# Tuning an antibody against carbon monoxide dehydrogenase

The target is bacterial carbon monoxide dehydrogenase: MKLSATYQLAATREKVFASITDPAVLQRCIDGCEKMLKTSEDSYDAHLRIGVAGLKGNYVGKVQLKDKKPPESYTLILEGKGGPGFVKGTAQIQLIAKTDQTELCCNADVQVGGLIAAIGSRLIEATAKKMMDDFFKKFAQQISTS

The starting antibody Fv, with heavy (HC) and light (LC) chains each numbered sequentially: VH: QVQLQESGPGLVKPSETLSLTCTVSGFDIDDDFLHWVRQAPGKGLEWLGVIIGEGFRVYNTPFTSRLTISVDTSKNQFSLKLSSVTAADTAVYYCARLPDEDTNHWGQGTLVTVSS VL: EIVLTQSPDFQSVTPKEKVTITCRASQSVGDFLHWYQQKPDQSPKLLIKHTYERASGIPSRFSGSGSGTDFTLTINSLEAEDAATYYCQQTFNPNFTFGQGTKLEIK

All structures here are computer models, and all effects on binding are predicted from them rather than measured.

## The light chain loops and their neighbors

Problem 1: What does LC D31->R/F32->W/F92->I do to binding?

Solution: The modelled interaction gets weaker. In the starting design, LC D31 forms a salt bridge with target K81, while both phenylalanines rest against target F86. The variant cannot be placed reliably, so repulsion between arginine and that lysine is only a plausible contributor.

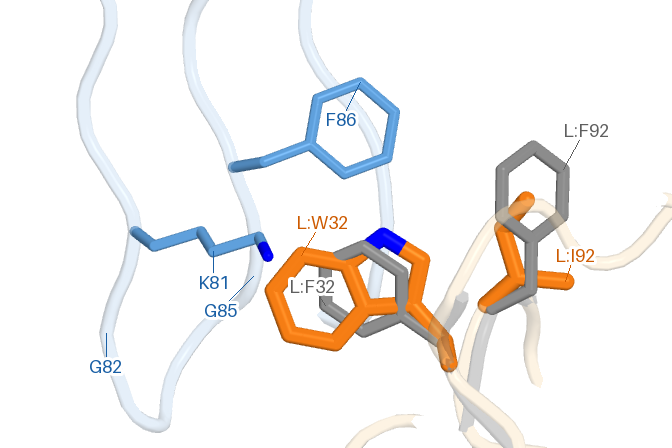
LC F92->I/F32->W laid onto the earlier pose, with old side chains gray, new ones orange, and target K81, G82, G85 and F86 blue. Only one of the repeated predictions is pictured each time, with dashes for its possible hydrogen bonds; the text counts only contacts that most of the models share.

Problem 2: How does HC D31->N with LC D31->E/F92->I fare?

Solution: It is a predicted loss, and the starting design remains the current lead. Asparagine lacks the charge that pairs HC D31 with target R49, and isoleucine offers target F86 no aromatic face. Either could matter, but no dependable pose emerges.

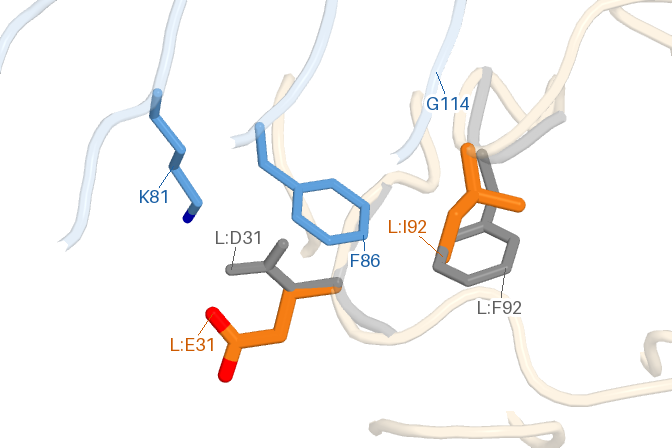
LC F92->I/D31->E laid onto the earlier pose, near target K81, F86 and G114.

Problem 3: What about HC F56->Y with LC D31->E/F32->R?

Solution: This is computed to be unfavorable. HC F56 lies against target L55, A118 and I119, a nonpolar patch that may not suit a hydroxyl. Arginine at LC 32 would put positive charge near target K81. Both ideas are inferences, since the new pose is uncertain.

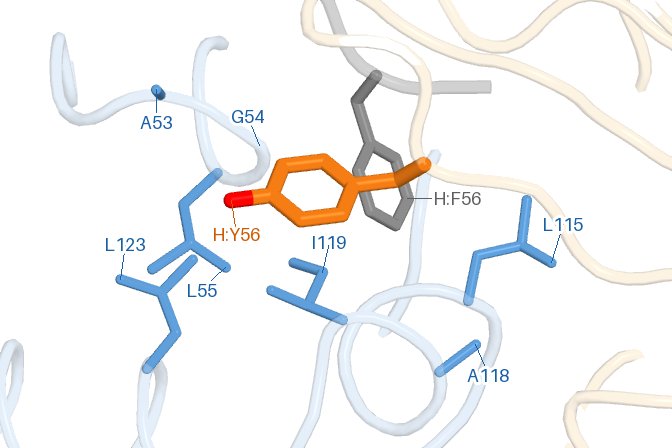
HC F56->Y among target residues including L55, A118 and I119.

Problem 4: What follows from LC G30->D/F92->Y/F96->A?

Solution: The set is predicted to stabilize the complex and becomes the current lead. LC D30 makes a salt bridge to target K81, where glycine had no lasting contact. LC Y92 preserves both the packing against target F86 and the backbone hydrogen bond to target G114. LC A96 mostly lets go of target L115, but HC H35 now meets that leucine, perhaps compensating.

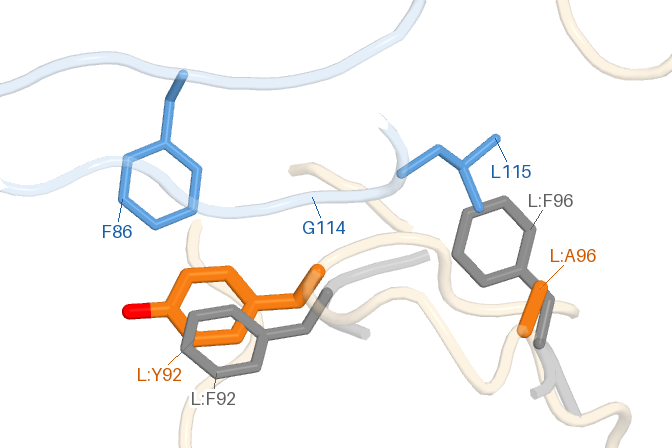
LC F92->Y/F96->A with target F86, G114 and L115.

Problem 5: How does HC D31->Q/E101->T with LC P94->L compare?

Solution: The predicted loss is large. In the current lead, LC P94 sits against target G114, A117 and A118, HC D31 touches target K56, and HC E101 only grazes the target. Losing proline's rigidity or two negative charges could be responsible, but the variant gives no trustworthy pose to check.

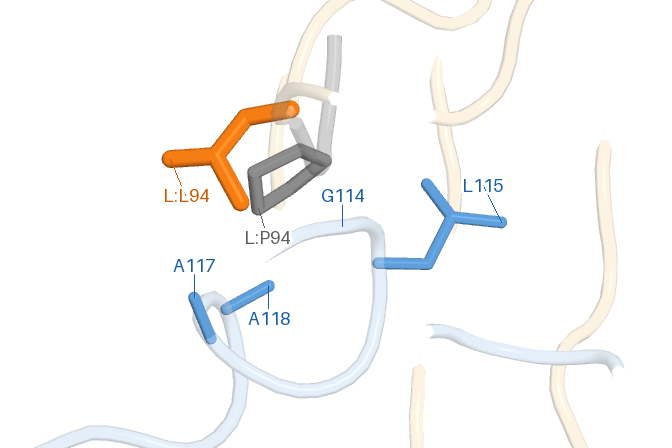
LC P94->L beside target G114, L115, A117 and A118.

## The heavy chain and the target's glycine-rich loops

Problem 6: What happens with HC F33->Y/G53->Q and LC D31->E?

Solution: The modelled interaction gets stronger, and all three mutations carry forward. HC Y33 keeps the packing against target P84, L115 and I116 and adds a hydrogen bond to the backbone of target G54. HC Q53 bonds to the backbone of target K56, which glycine did not reach. Exposed loop backbone plausibly rewards such polar groups.

The pose also shifts. LC E31 and LC E53 take over from LC D30 in pairing with target K81, although LC E31 now sits near the like charge of target E79.

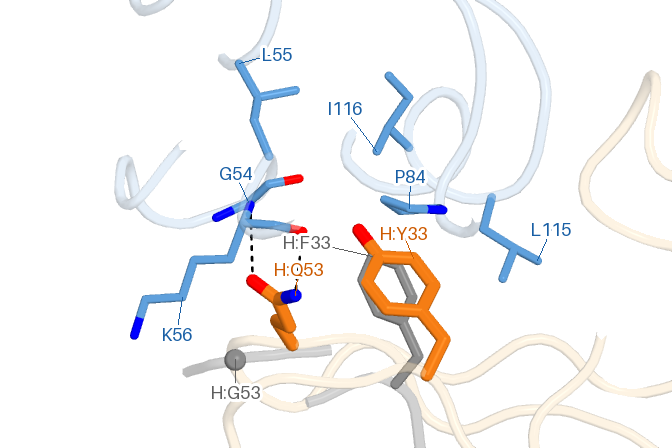
HC F33->Y/G53->Q with target G54, L55, K56, P84, L115 and I116.

Problem 7: What is the effect of HC D28->S/E101->M with LC T91->S?

Solution: A predicted gain makes this the current lead. HC 28 stays clear of the target, LC 91 still brushes target G114, and HC M101 lightly touches target N58, G82 and G83, much as glutamate skimmed that area. Elsewhere, packing on target L55 grows, while a salt bridge from HC D31 to target K56 drops out. These contacts do not clearly explain the result.

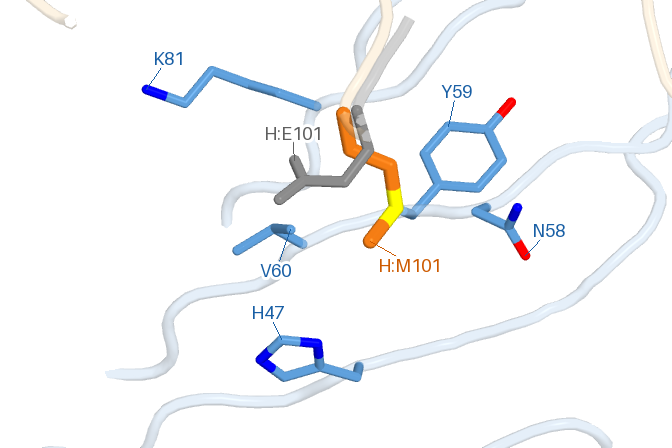
HC E101->M near target H47, N58, Y59, V60 and K81.

Problem 8: Where does HC F56->I/L98->Q with LC T51->A take the design?

Solution: The round is predicted to be helpful, and its mutations are kept. Unlike leucine, HC Q98 engages the target, hydrogen bonding to the G83 backbone and packing against G83 and L115. HC I56 holds on to target I119 and adds A118, while LC 51 makes no steady contact either way. The heavy chain changes look the likelier contributors, though neither is tested alone.

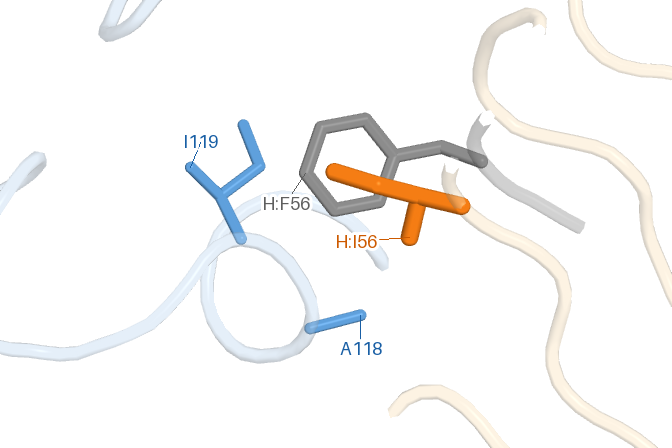
HC F56->I beside target A118 and I119.

## Around the target helix and F86

Problem 9: What comes of HC D31->N with LC S91->T/P94->D?

Solution: It is predicted to destabilize the complex greatly. The salt bridge from HC D31 to target K56, present again in the current lead, fades to a glancing contact. Proline's packing against target G114, A117 and A118 gives way to faint touches by LC D94, whose charge probably suits this nonpolar spot poorly. LC 91 stays marginal.

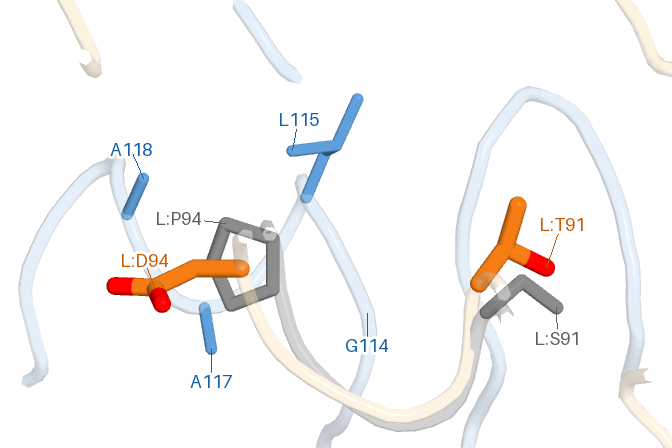
LC P94->D/S91->T with target G114, L115, A117 and A118.

Problem 10: How does the complex respond to HC I56->V/V58->W with LC F32->K?

Solution: The modelled interaction gets much weaker. LC F32 lies against target K81, F86 and K88, so a lysine there would face two positive charges. Tryptophan at HC 58 might crowd target A118, and valine trims the side chain touching target I119. No reliable pose confirms these ideas.

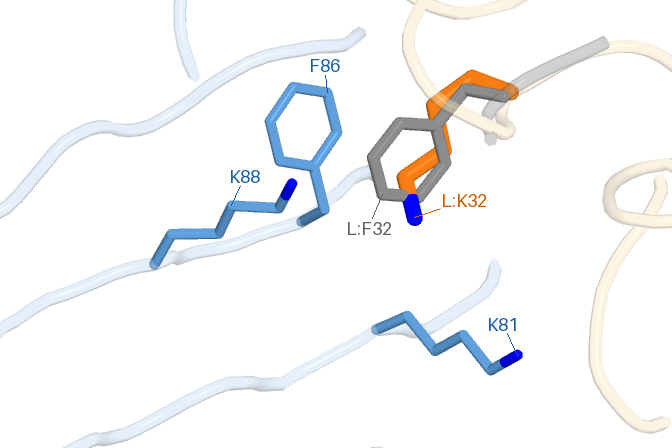
LC F32->K beside target K81, F86 and K88.

## The surface around target G83, P84 and L115

Problem 11: What do HC Y33->I/P99->T and LC N93->S change?

Solution: They are predicted to be harmless but no real help, so the current lead stays. HC I33 gives up tyrosine's hydrogen bond, by now to the target K56 backbone, yet still packs against target P84 and L115. That bond thus seems dispensable. The other two positions only skim the target, before and after.

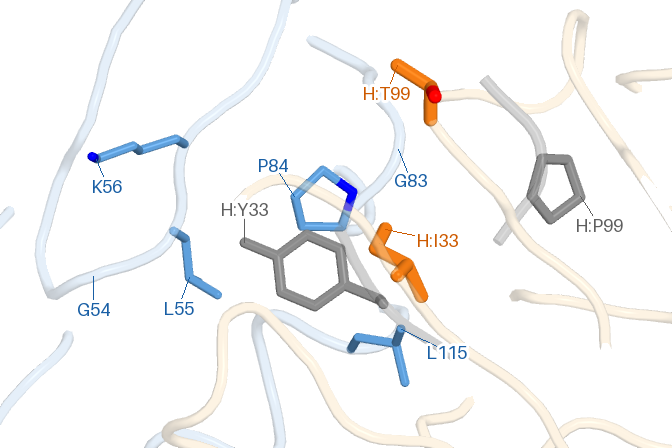
HC Y33->I/P99->T with target K56, G83, P84 and L115.

Problem 12: And HC Y33->L/Q98->L with LC E31->Q?

Solution: This combination is predicted to be harmful. HC L98 loses the hydrogen bond to target G83, and HC L33 keeps target L55 and P84 but loses L115 and the K56 bond. LC Q31 trades a salt bridge, now with target K88, for hydrogen bonds to target E79 and K81. Relieving the like-charge contact apparently does not offset these changes.

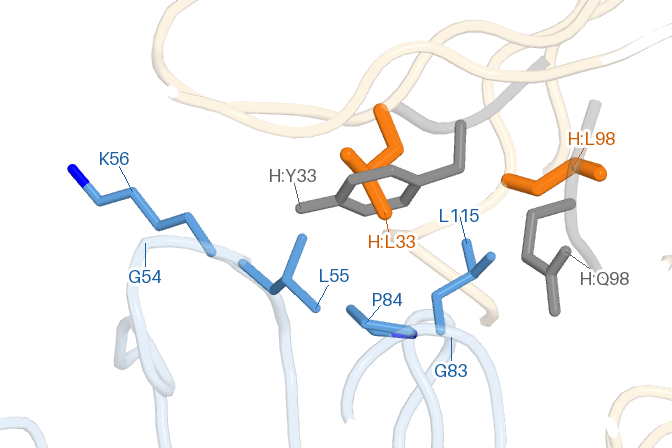
HC Y33->L/Q98->L with target L55, K56, G83, P84 and L115.

Problem 13: What results from HC D31->N/V58->L/Q98->S with LC Y92->V?

Solution: It is computed to be strongly unfavorable. The mutations remove the charge facing target K56, the glutamine reaching target G83, and the tyrosine that meets target F86 and hydrogen bonds to target Q111. HC V58 had little contact to lose. With no credible pose, the blame cannot be divided.

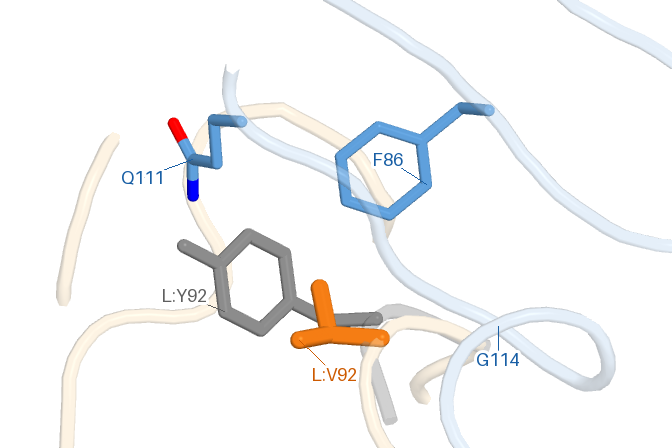
LC Y92->V near target F86, Q111 and G114.

Problem 14: How does HC Y33->I/T103->I with LC N93->S/P94->M turn out?

Solution: It is computed to be favorable and becomes the current lead. LC M94 keeps target A117 and A118 and exchanges G114 for L115. HC I33 covers target P84 and L115, HC Q53 bonds to the target K56 backbone in tyrosine's place, and HC M101 gains a backbone hydrogen bond with target G83.

HC I33 and LC S93 also appear in the neutral round 11, and HC 103 makes no steady contact, so methionine is a likely but unproven contributor. Leucine there was part of round 5's predicted loss, suggesting that shape matters as well as hydrophobicity.

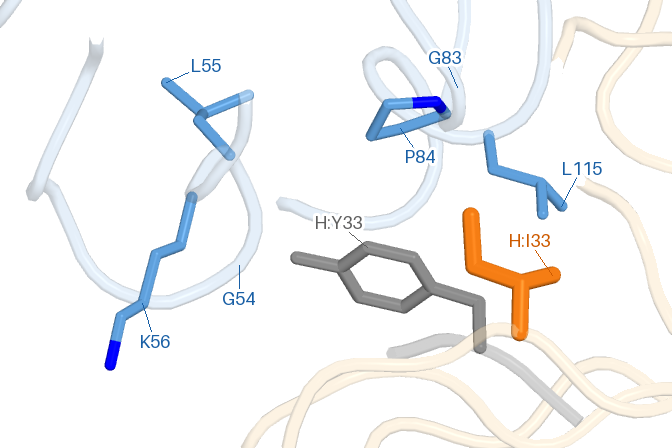
HC Y33->I with target G54, L55, K56, G83, P84 and L115.

Problem 15: What does HC V50->L with LC D30->P/S91->T bring?

Solution: It brings a large predicted loss and is set aside. HC V50 already touches target L115, so leucine may overfill the space. Proline removes the LC D30 salt bridge to target K88 and may distort the loop, whereas earlier leads tolerated LC T91. The variant's placement is too uncertain to settle the cause.

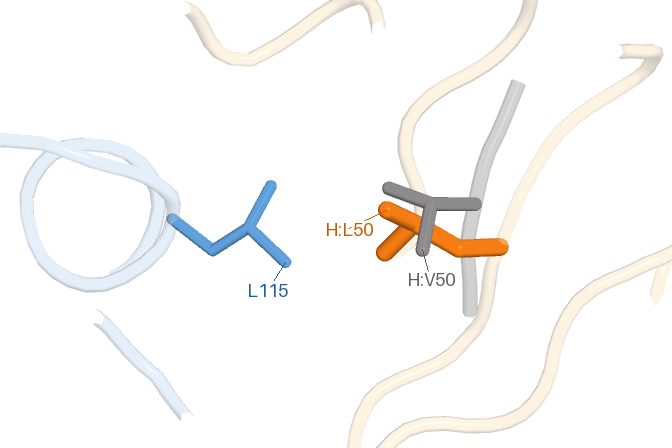
HC V50->L beside target L115.

## The whole interface

The best design comes from round 14, with a confidently modelled interface and a large predicted gain over the start: VH: QVQLQESGPGLVKPSETLSLTCTVSGFSIDDDILHWVRQAPGKGLEWLGVIIQEGIRVYNTPFTSRLTISVDTSKNQFSLKLSSVTAADTAVYYCARQPDMDINHWGQGTLVTVSS VL: EIVLTQSPDFQSVTPKEKVTITCRASQSVDEFLHWYQQKPDQSPKLLIKHAYERASGIPSRFSGSGSGTDFTLTINSLEAEDAATYYCQQSYSMNATFGQGTKLEIK

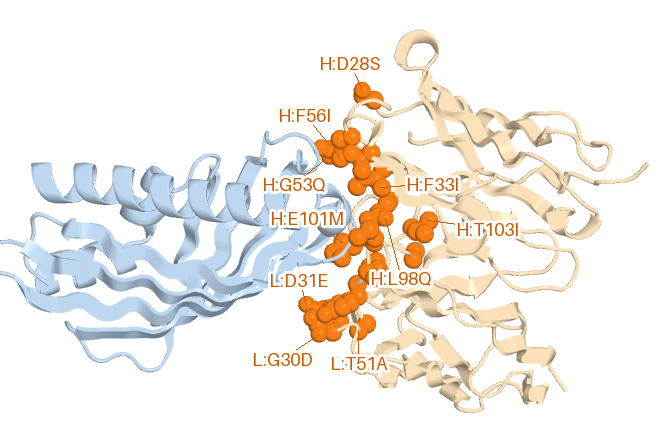
The final complex, with the target pale blue, the binder pale orange, and side chains that differ from the start as orange spheres.

Because mutations always came in groups, preferences at single positions are inferences. The predictions favor nonpolar side chains around target L115: HC I33, V50 and I52, plus LC M94, which also covers target A117 and A118. At target F86 they favor the aromatic pair LC F32 and Y92.

Around this core, they favor glutamines at HC 53 and 98 to reach the backbone of target K56 and G83, with HC M101 alongside. Acidic residues suit the lysines: HC D31 for target K56, and LC D30 and E31 for target K88.

The changes to avoid are those that accompanied predicted losses: positive charge at LC 31 or 32, branched aliphatic residues at LC 92, aspartate or leucine at LC 94, proline at LC 30, a neutral amide at HC 31, loss of HC Q98, and extra bulk at HC 50 or 58.